Mutating a nanobody against VAC14

The target was the protein VAC14 homolog, possibly a single domain of it: MSDKDYSPLSSACVRALSDKLYDKRKAAALEIEKMVKDFAAVNNQEQISRLIRVLEEFAMSHNPHTRKGGLIGLAAVAIGLGTRVWHSLFC

The starting nanobody, numbered sequentially like the target, was: QVQLQESGGGLVQAGGSLRLSCVASGRDISIYYTVWFRQAPGKERKFVAAIYGDDTVYAESVKGRFTISRDNAKNTVHLQMNSLKPEDTAVYYCHSKIFGSGEHYWGKGTQVTVSS

The two are predicted to dock like this:
């Protein structure tokens, strides 16, 4: 089994992202949006890129709640980055 | 090589509806992560909606009015846009990516204009 490091996401955020309830997943996504805005404000591109890789891994998970969490998390990154950075990270 | 082609844009009055389509061609892709973005004149591109498998996500400004869906038989993603408002005026782009791969694709965009 590989060791999993979901930094910069906290374990609480990961659990909320994978929750069966949409409202809990949305609350976690809003936290991710804020986190991304904070990273962008200090030009921490390394942490933004790591966050995206973690969320893409979640979107490919065998666990359906984790897949839902990955997708809403990626949407939150898109919203938090605003449009200028989004294009370069996904092109 | 995958290519994306958007269609369905046009001019519509406020309160009206449009249905956008994003058709993928090329390789057989069973799992696309597909996102609709929009870009208003003089503004930056903004997230609208995304779909992967059965899961969907919407920007708050469009939730309840827009529906993203997938037609696997036609390798097409749709964006049904209802109750349109002038602030929805933008070029709408589709973007698709295969997770775990560096492959990603953009359409050329389709214009949506909502008059008051």
């Amino acid at each position: 089994m590989s060791d999993k490091d979901y930094s910069p996401l906290s374990s609480a955020c990961v659990r909320a992202l994978s929750d069966k309830l949409y409202d809990k997943r949305k609350a976690a996504a809003l936290e991710i949006e804020k986190m991304v805005k904070d990273f962008a404000a200090v030009n921490n591109q390394e942490q933004i890129s790591r966050l995206i890789r973690v969320l893409e891994e979640f979107a490919m998970s065998h666990n359906p709640h984790t897949r839902k969490g990955g997708l809403i998390g990626l949407a939150a990154v898109a919203i938090g980055l605003g449009t200028r950075v989004w294009h370069s990270l996904f092109c | 090589q995958v290519q994306l082609q958007e269609s369905g844009g046009g001019l519509v009055q406020a309160g009206g509806s449009l249905r956008l389509s994003c058709v993928a061609s090329g390789r057989d892709i069973s799992i696309y992560y597909t996102v609709w973005f929009r870009q208003a004149p003089g503004k930056e591109r903004k997230f609208v909606a995304a779909i992967y498998g059965d899961d969907t996500v919407y920007a708050e400004s469009v939730k309840g009015r827009f529906t993203i869906s997938r037609d696997n038989a036609k390798n097409t993603v749709h964006l049904q846009m209802n109750s349109l408002k002038p602030e929805d005026t933008a070029v709408y782009y589709c973007h698709s990516k295969i997770f775990g791969s560096g492959e990603h694709y953009w359409g050329k965009g389709t214009q949506v204009t909502v008059s008051s």

All structures and effects on binding are computed estimates, untested by experiment.

The first variant was Lys97Pro + Gly100Arg, in the binder's CDR3 loop. Lys97 formed a salt bridge with target Glu56, while Gly100 had no steady contact. The variant's predicted grip was far looser than before, and no reliable pose emerged. Proline removes the charge and constrains the backbone, a plausible cause, though arginine may have contributed.

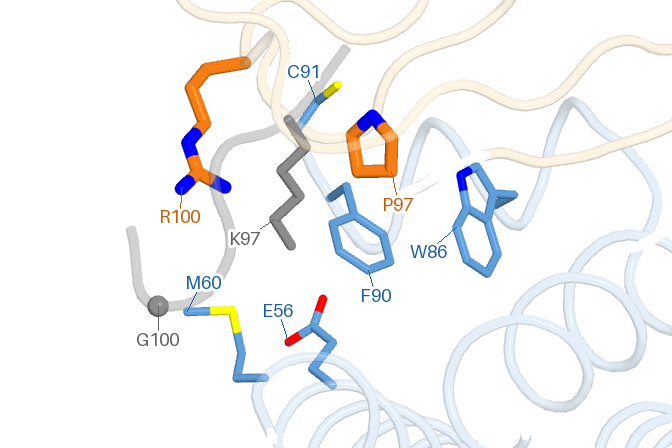
Lys97Pro + Gly100Arg near target Glu56, Met60 and Phe90, with old side chains in gray, new ones in orange and target residues in blue. These views use one predicted model apiece and draw its polar contacts as dashes; the discussion ignores those that don't recur across predictions.

Next came Tyr33Leu + Gly102Ser. Tyr33, in CDR1, rested against target Leu71 and Leu74, while Gly102, in CDR3, made no lasting contact. Engineered into the starting design, the pair tightened predicted binding and was kept. Leu33 only grazed target Leu71, and Ser102 brushed target Phe90. Elsewhere, binder Glu60 gained a hydrogen bond to target Tyr22 and packing against target Lys26. The binder may have settled more comfortably, but neither mutation could be credited alone.

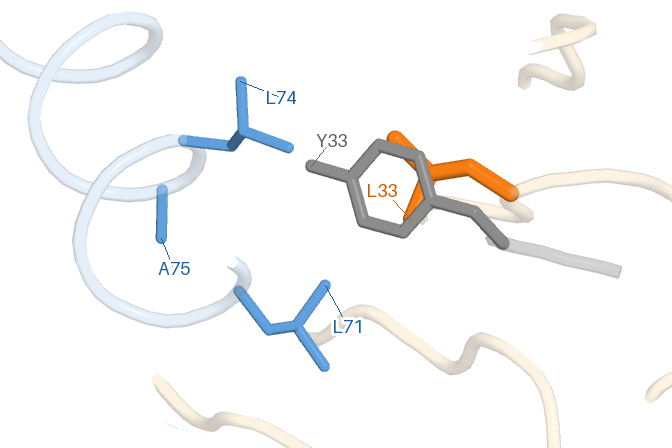
Tyr33Leu beside target Leu71, Leu74 and Ala75.

Phe99Tyr + Ser102Val changed CDR3, where Phe99 nestled against target Glu56, Ala59, Met60 and Leu74, and Ser102 skimmed target Phe90. Once these mutations were made, the binder was expected to grip far more loosely than the best design so far. It found no dependable pose. Tyrosine's hydroxyl may have suited that largely nonpolar patch poorly, although valine could also have been responsible.

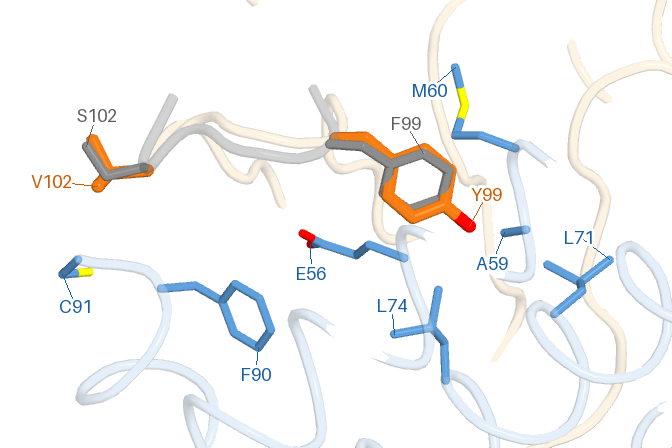
Phe99Tyr + Ser102Val with target Glu56, Ala59, Met60, Leu74 and Phe90.

In Tyr52Leu + Gly100Asp, the outgoing CDR2 tyrosine lay against target Met60, and the glycine's backbone now hydrogen-bonded to target Glu56. This variant's modeled grip was much looser, with no trustworthy pose. Losing the ring may have cost packing, and the short aspartate may have held a negative charge too near that glutamate.

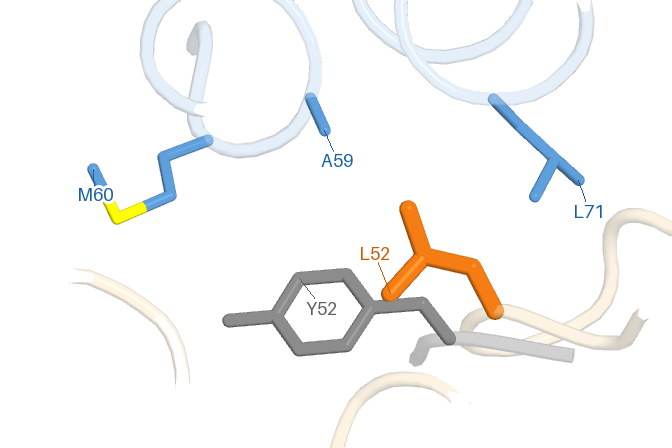
Tyr52Leu near target Ala59, Met60 and Leu71.

Phe99Trp + Gly100His altered both the ring on the target's Met60 patch and the neighbor bonded to target Glu56. Introduced into the best design so far, the pair greatly loosened predicted binding. No convincing pose remained, perhaps because two adjacent, bulkier side chains crowded the loop.

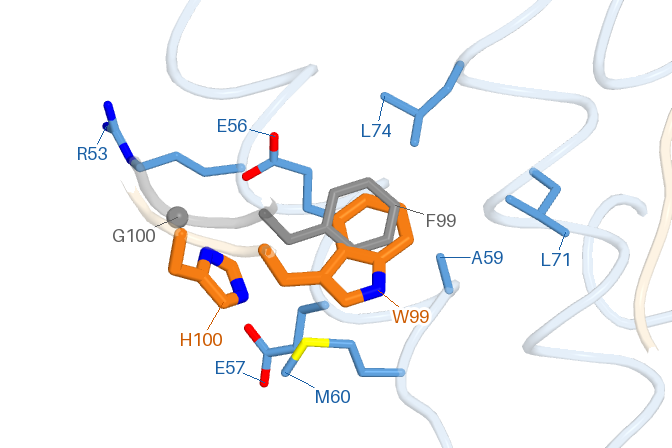
Phe99Trp + Gly100His among target Glu56, Ala59, Met60 and Leu74.

Asp55Asn changed a CDR2 residue that formed salt bridges with target Arg67 and Lys68. With this mutation, the binder was predicted to hold on far more loosely, and its placement became uncertain. Asparagine has nearly the same shape as aspartate but is neutral, so the negative charge was probably what mattered.

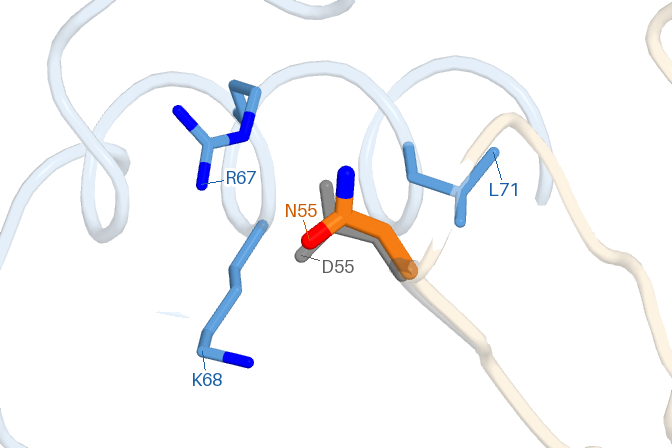
Asp55Asn near target Arg67 and Lys68, with the variant overlaid on the earlier design's pose.

Tyr52Leu + Ser102Ile replaced the tyrosine on target Met60 and the serine at the edge of target Phe90. The variant's computed grip was looser than that of the best design so far. Leu52 leaned on target Ala59 instead, while Ile102 only brushed target Phe90 and Cys91. Isoleucine apparently added little to offset the lost ring. Since a pose survived here, Tyr52Leu alone seemed unlikely to explain the earlier collapse with Gly100Asp.

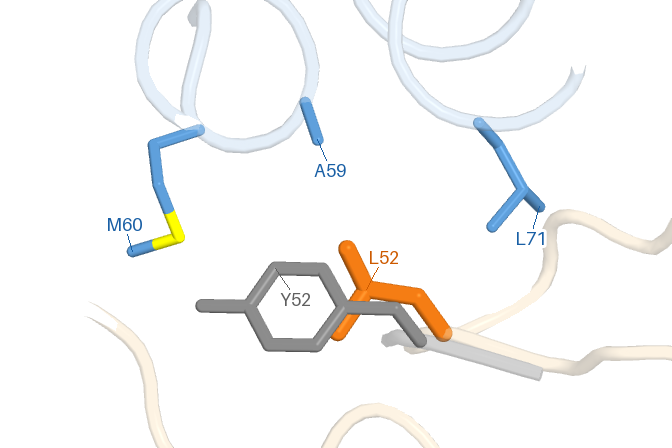
Tyr52Leu with target Ala59, Met60 and Leu71.

Thr34His changed a CDR1 residue with no steady target contact. Built into the best design so far, it tightened predicted binding and was carried forward. His34 had no steady contact either, so the interface offered no explanation, though an effect on loop shape was possible.

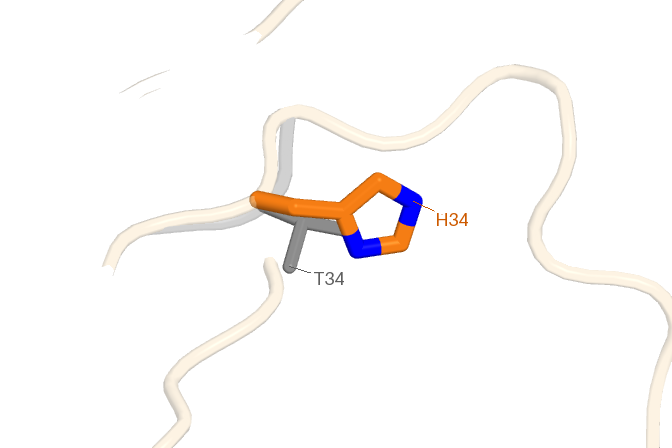
Thr34His, with no target residue close enough to draw.

Phe99Leu exchanged the ring lying against target Glu56, Ala59, Met60 and Leu74. Once it was made, the binder was expected to grip about as tightly as before, and the mutation was not adopted. Leu99 retained only the Glu56 and Met60 contacts, suggesting that a smaller hydrophobic side chain could suffice.

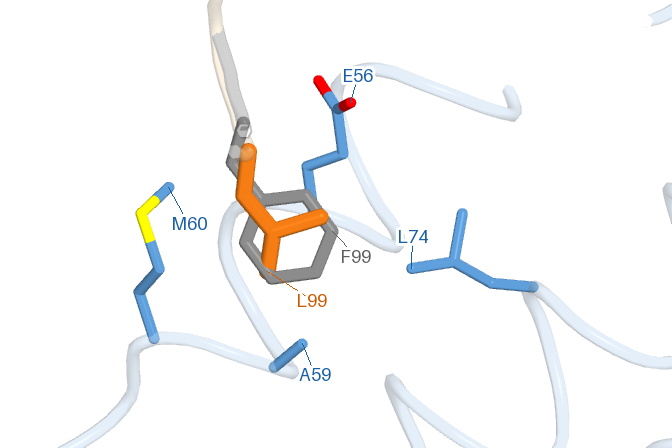
Phe99Leu beside target Glu56, Ala59, Met60 and Leu74.

Phe99Tyr + Ser102Val was then tried on the design containing His34, where Phe99 had the same partners and Ser102 now sat against target Phe90. The variant's predicted grip was far looser, again without a reliable pose. Given leucine's tolerance at position 99, added polarity or length there seemed more troublesome than reduced size, though valine remained a suspect.

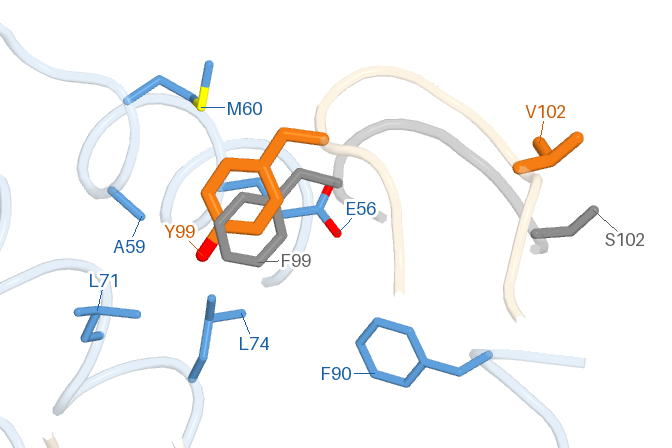
Phe99Tyr + Ser102Val near target Glu56, Met60, Leu74 and Phe90.

Leu33Pro replaced the CDR1 residue that grazed target Leu71. Engineered into the best design so far, it sharply loosened modeled binding. Pro33 made no steady contact, and the pose shifted. Binder Tyr52 gained packing on target Ala59 and Leu71, but binder Phe37, Lys63 and His95 lost their respective contacts with target Thr83, Tyr22 and Trp86. Proline probably distorted the backbone, with consequences well beyond its own position.

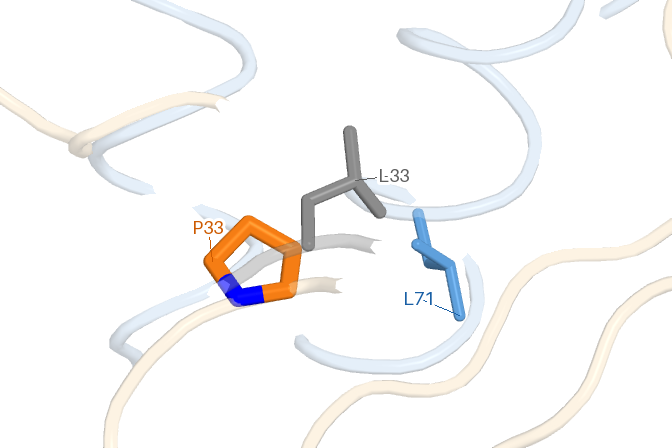
Leu33Pro next to target Leu71.

Asp28Ser + Ile98Leu changed CDR1 and CDR3 residues that lacked steady target contacts. With both in place, the binder was predicted to grip more tightly, and the pair was retained. Neither new residue made steady contact, but binder Tyr52 gained packing against target Ala59. The benefit was presumably indirect and could not be assigned to either mutation.

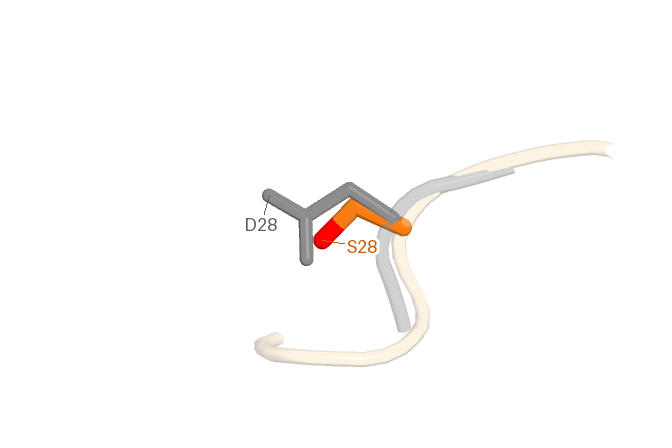
Asp28Ser, with no target residue near enough to show.

Asp55Tyr + His95Asp replaced the aspartate paired with target Arg67 and Lys68 and the CDR3 histidine hydrogen-bonded to target Trp86. The variant's expected grip was far looser than before. Tyr55 lay against both basic residues and hydrogen-bonded to Arg67, while Asp95 bonded to target His87. Binder Tyr52 left target Met60 and binder Ser102 left target Phe90, although new packing appeared elsewhere. The new contacts likely could not replace the salt bridges, consistent with Asp55Asn, but His95Asp may have added to the loss.

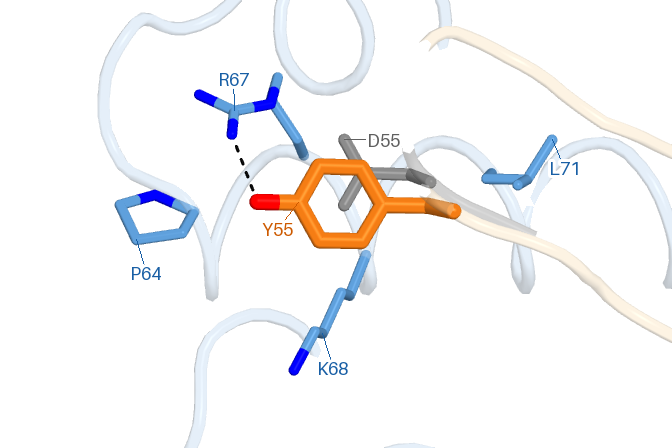
Asp55Tyr against target Arg67 and Lys68.

Ser101Arg changed a CDR3 residue in faint contact with target Phe90. Added to the best design so far, it roughly preserved predicted binding and was not kept. Arg101 found no steady partner, so its charge probably had little to offer.

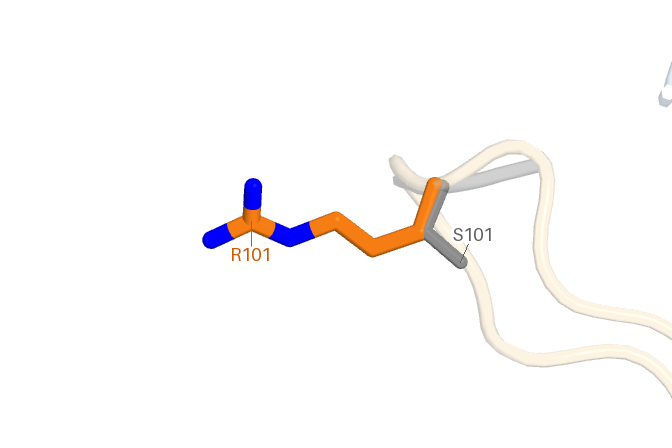
Ser101Arg, with no target residue within drawing range.

Gly100Glu changed the residue whose backbone hydrogen-bonded to target Glu56. Once it was made, the binder's computed grip was about as tight as before, and glycine stayed. The backbone bond survived while the pose shifted. Binder Leu33 and Phe37 gained hydrophobic contacts, while binder Phe47 left target Ile79 and binder Tyr52 left target Ala59 and Met60. These changes seemed to balance, so neither glycine nor a neutral residue appeared essential here.

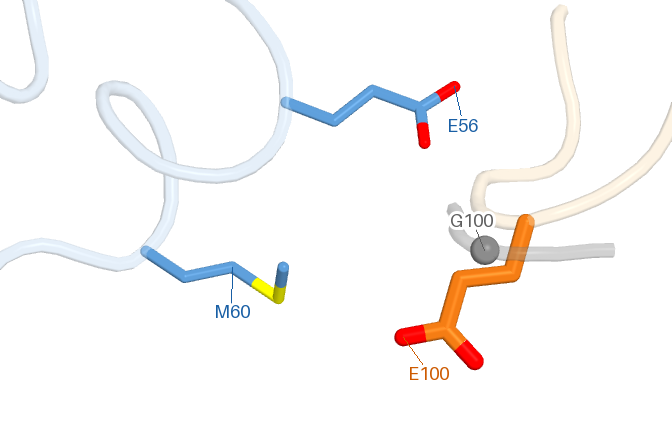
Gly100Glu near target Glu56 and Met60.

Ala50Gly changed a CDR2 residue that lightly touched target Leu71. The variant's predicted grip was looser than that of the best design so far. Gly50 made similarly faint contact, so the cause may have been added flexibility or lost support within the binder.

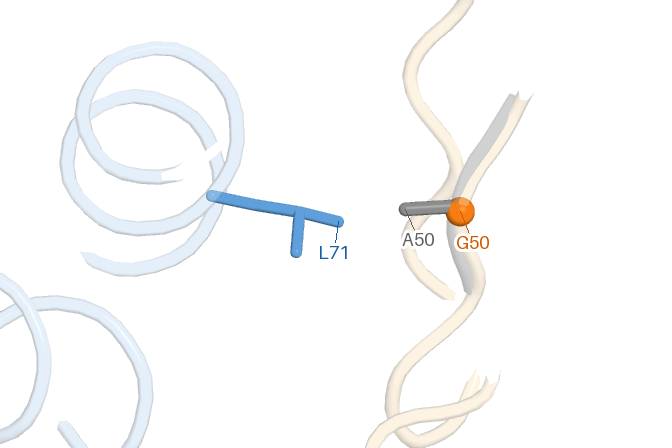
Ala50Gly beside target Leu71.

The best design overall carried Asp28Ser + Tyr33Leu + Thr34His + Ile98Leu + Gly102Ser. It had a confidently modeled interface and was predicted to bind far better than the starting nanobody.

Its sequence was: QVQLQESGGGLVQAGGSLRLSCVASGRSISIYLHVWFRQAPGKERKFVAAIYGDDTVYAESVKGRFTISRDNAKNTVHLQMNSLKPEDTAVYYCHSKLFGSSEHYWGKGTQVTVSS

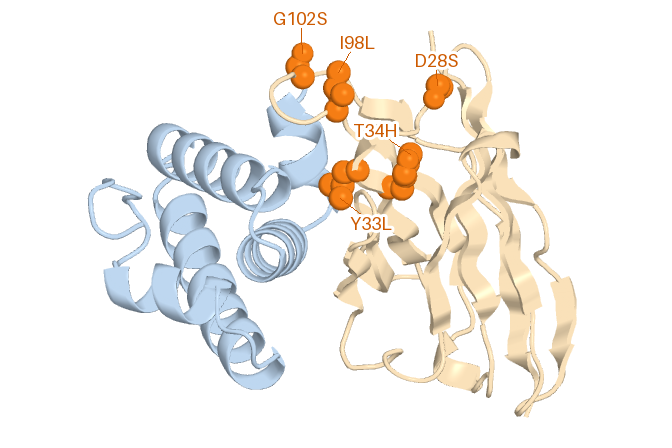
The final complex, with the target in pale blue, the binder in pale orange and side chains that differ from the start as orange spheres.

The predictions favored a negative charge at binder position 55, facing target Arg67 and Lys68, and a nonpolar phenylalanine or leucine at 99, against target Met60. They also supported keeping binder Lys97 at target Glu56, Tyr52 at target Ala59 and Met60, and His95 at target Trp86, though these were changed only in pairs. The modeled interface further relied on positions never mutated: hydrophobic binder Phe37, Phe47 and Val57 covered the target helix from Leu71 to Ile79, binder Glu60 met target Tyr22, and binder His104 and Trp106 engaged target His87.

The predictions disfavored neutralizing position 55, proline at 33, glycine at 50, and combinations bringing proline to 97 or larger rings to 99. They favored preserving the main charged and hydrophobic contacts while adjusting nearby loop residues that touched the target lightly or not at all.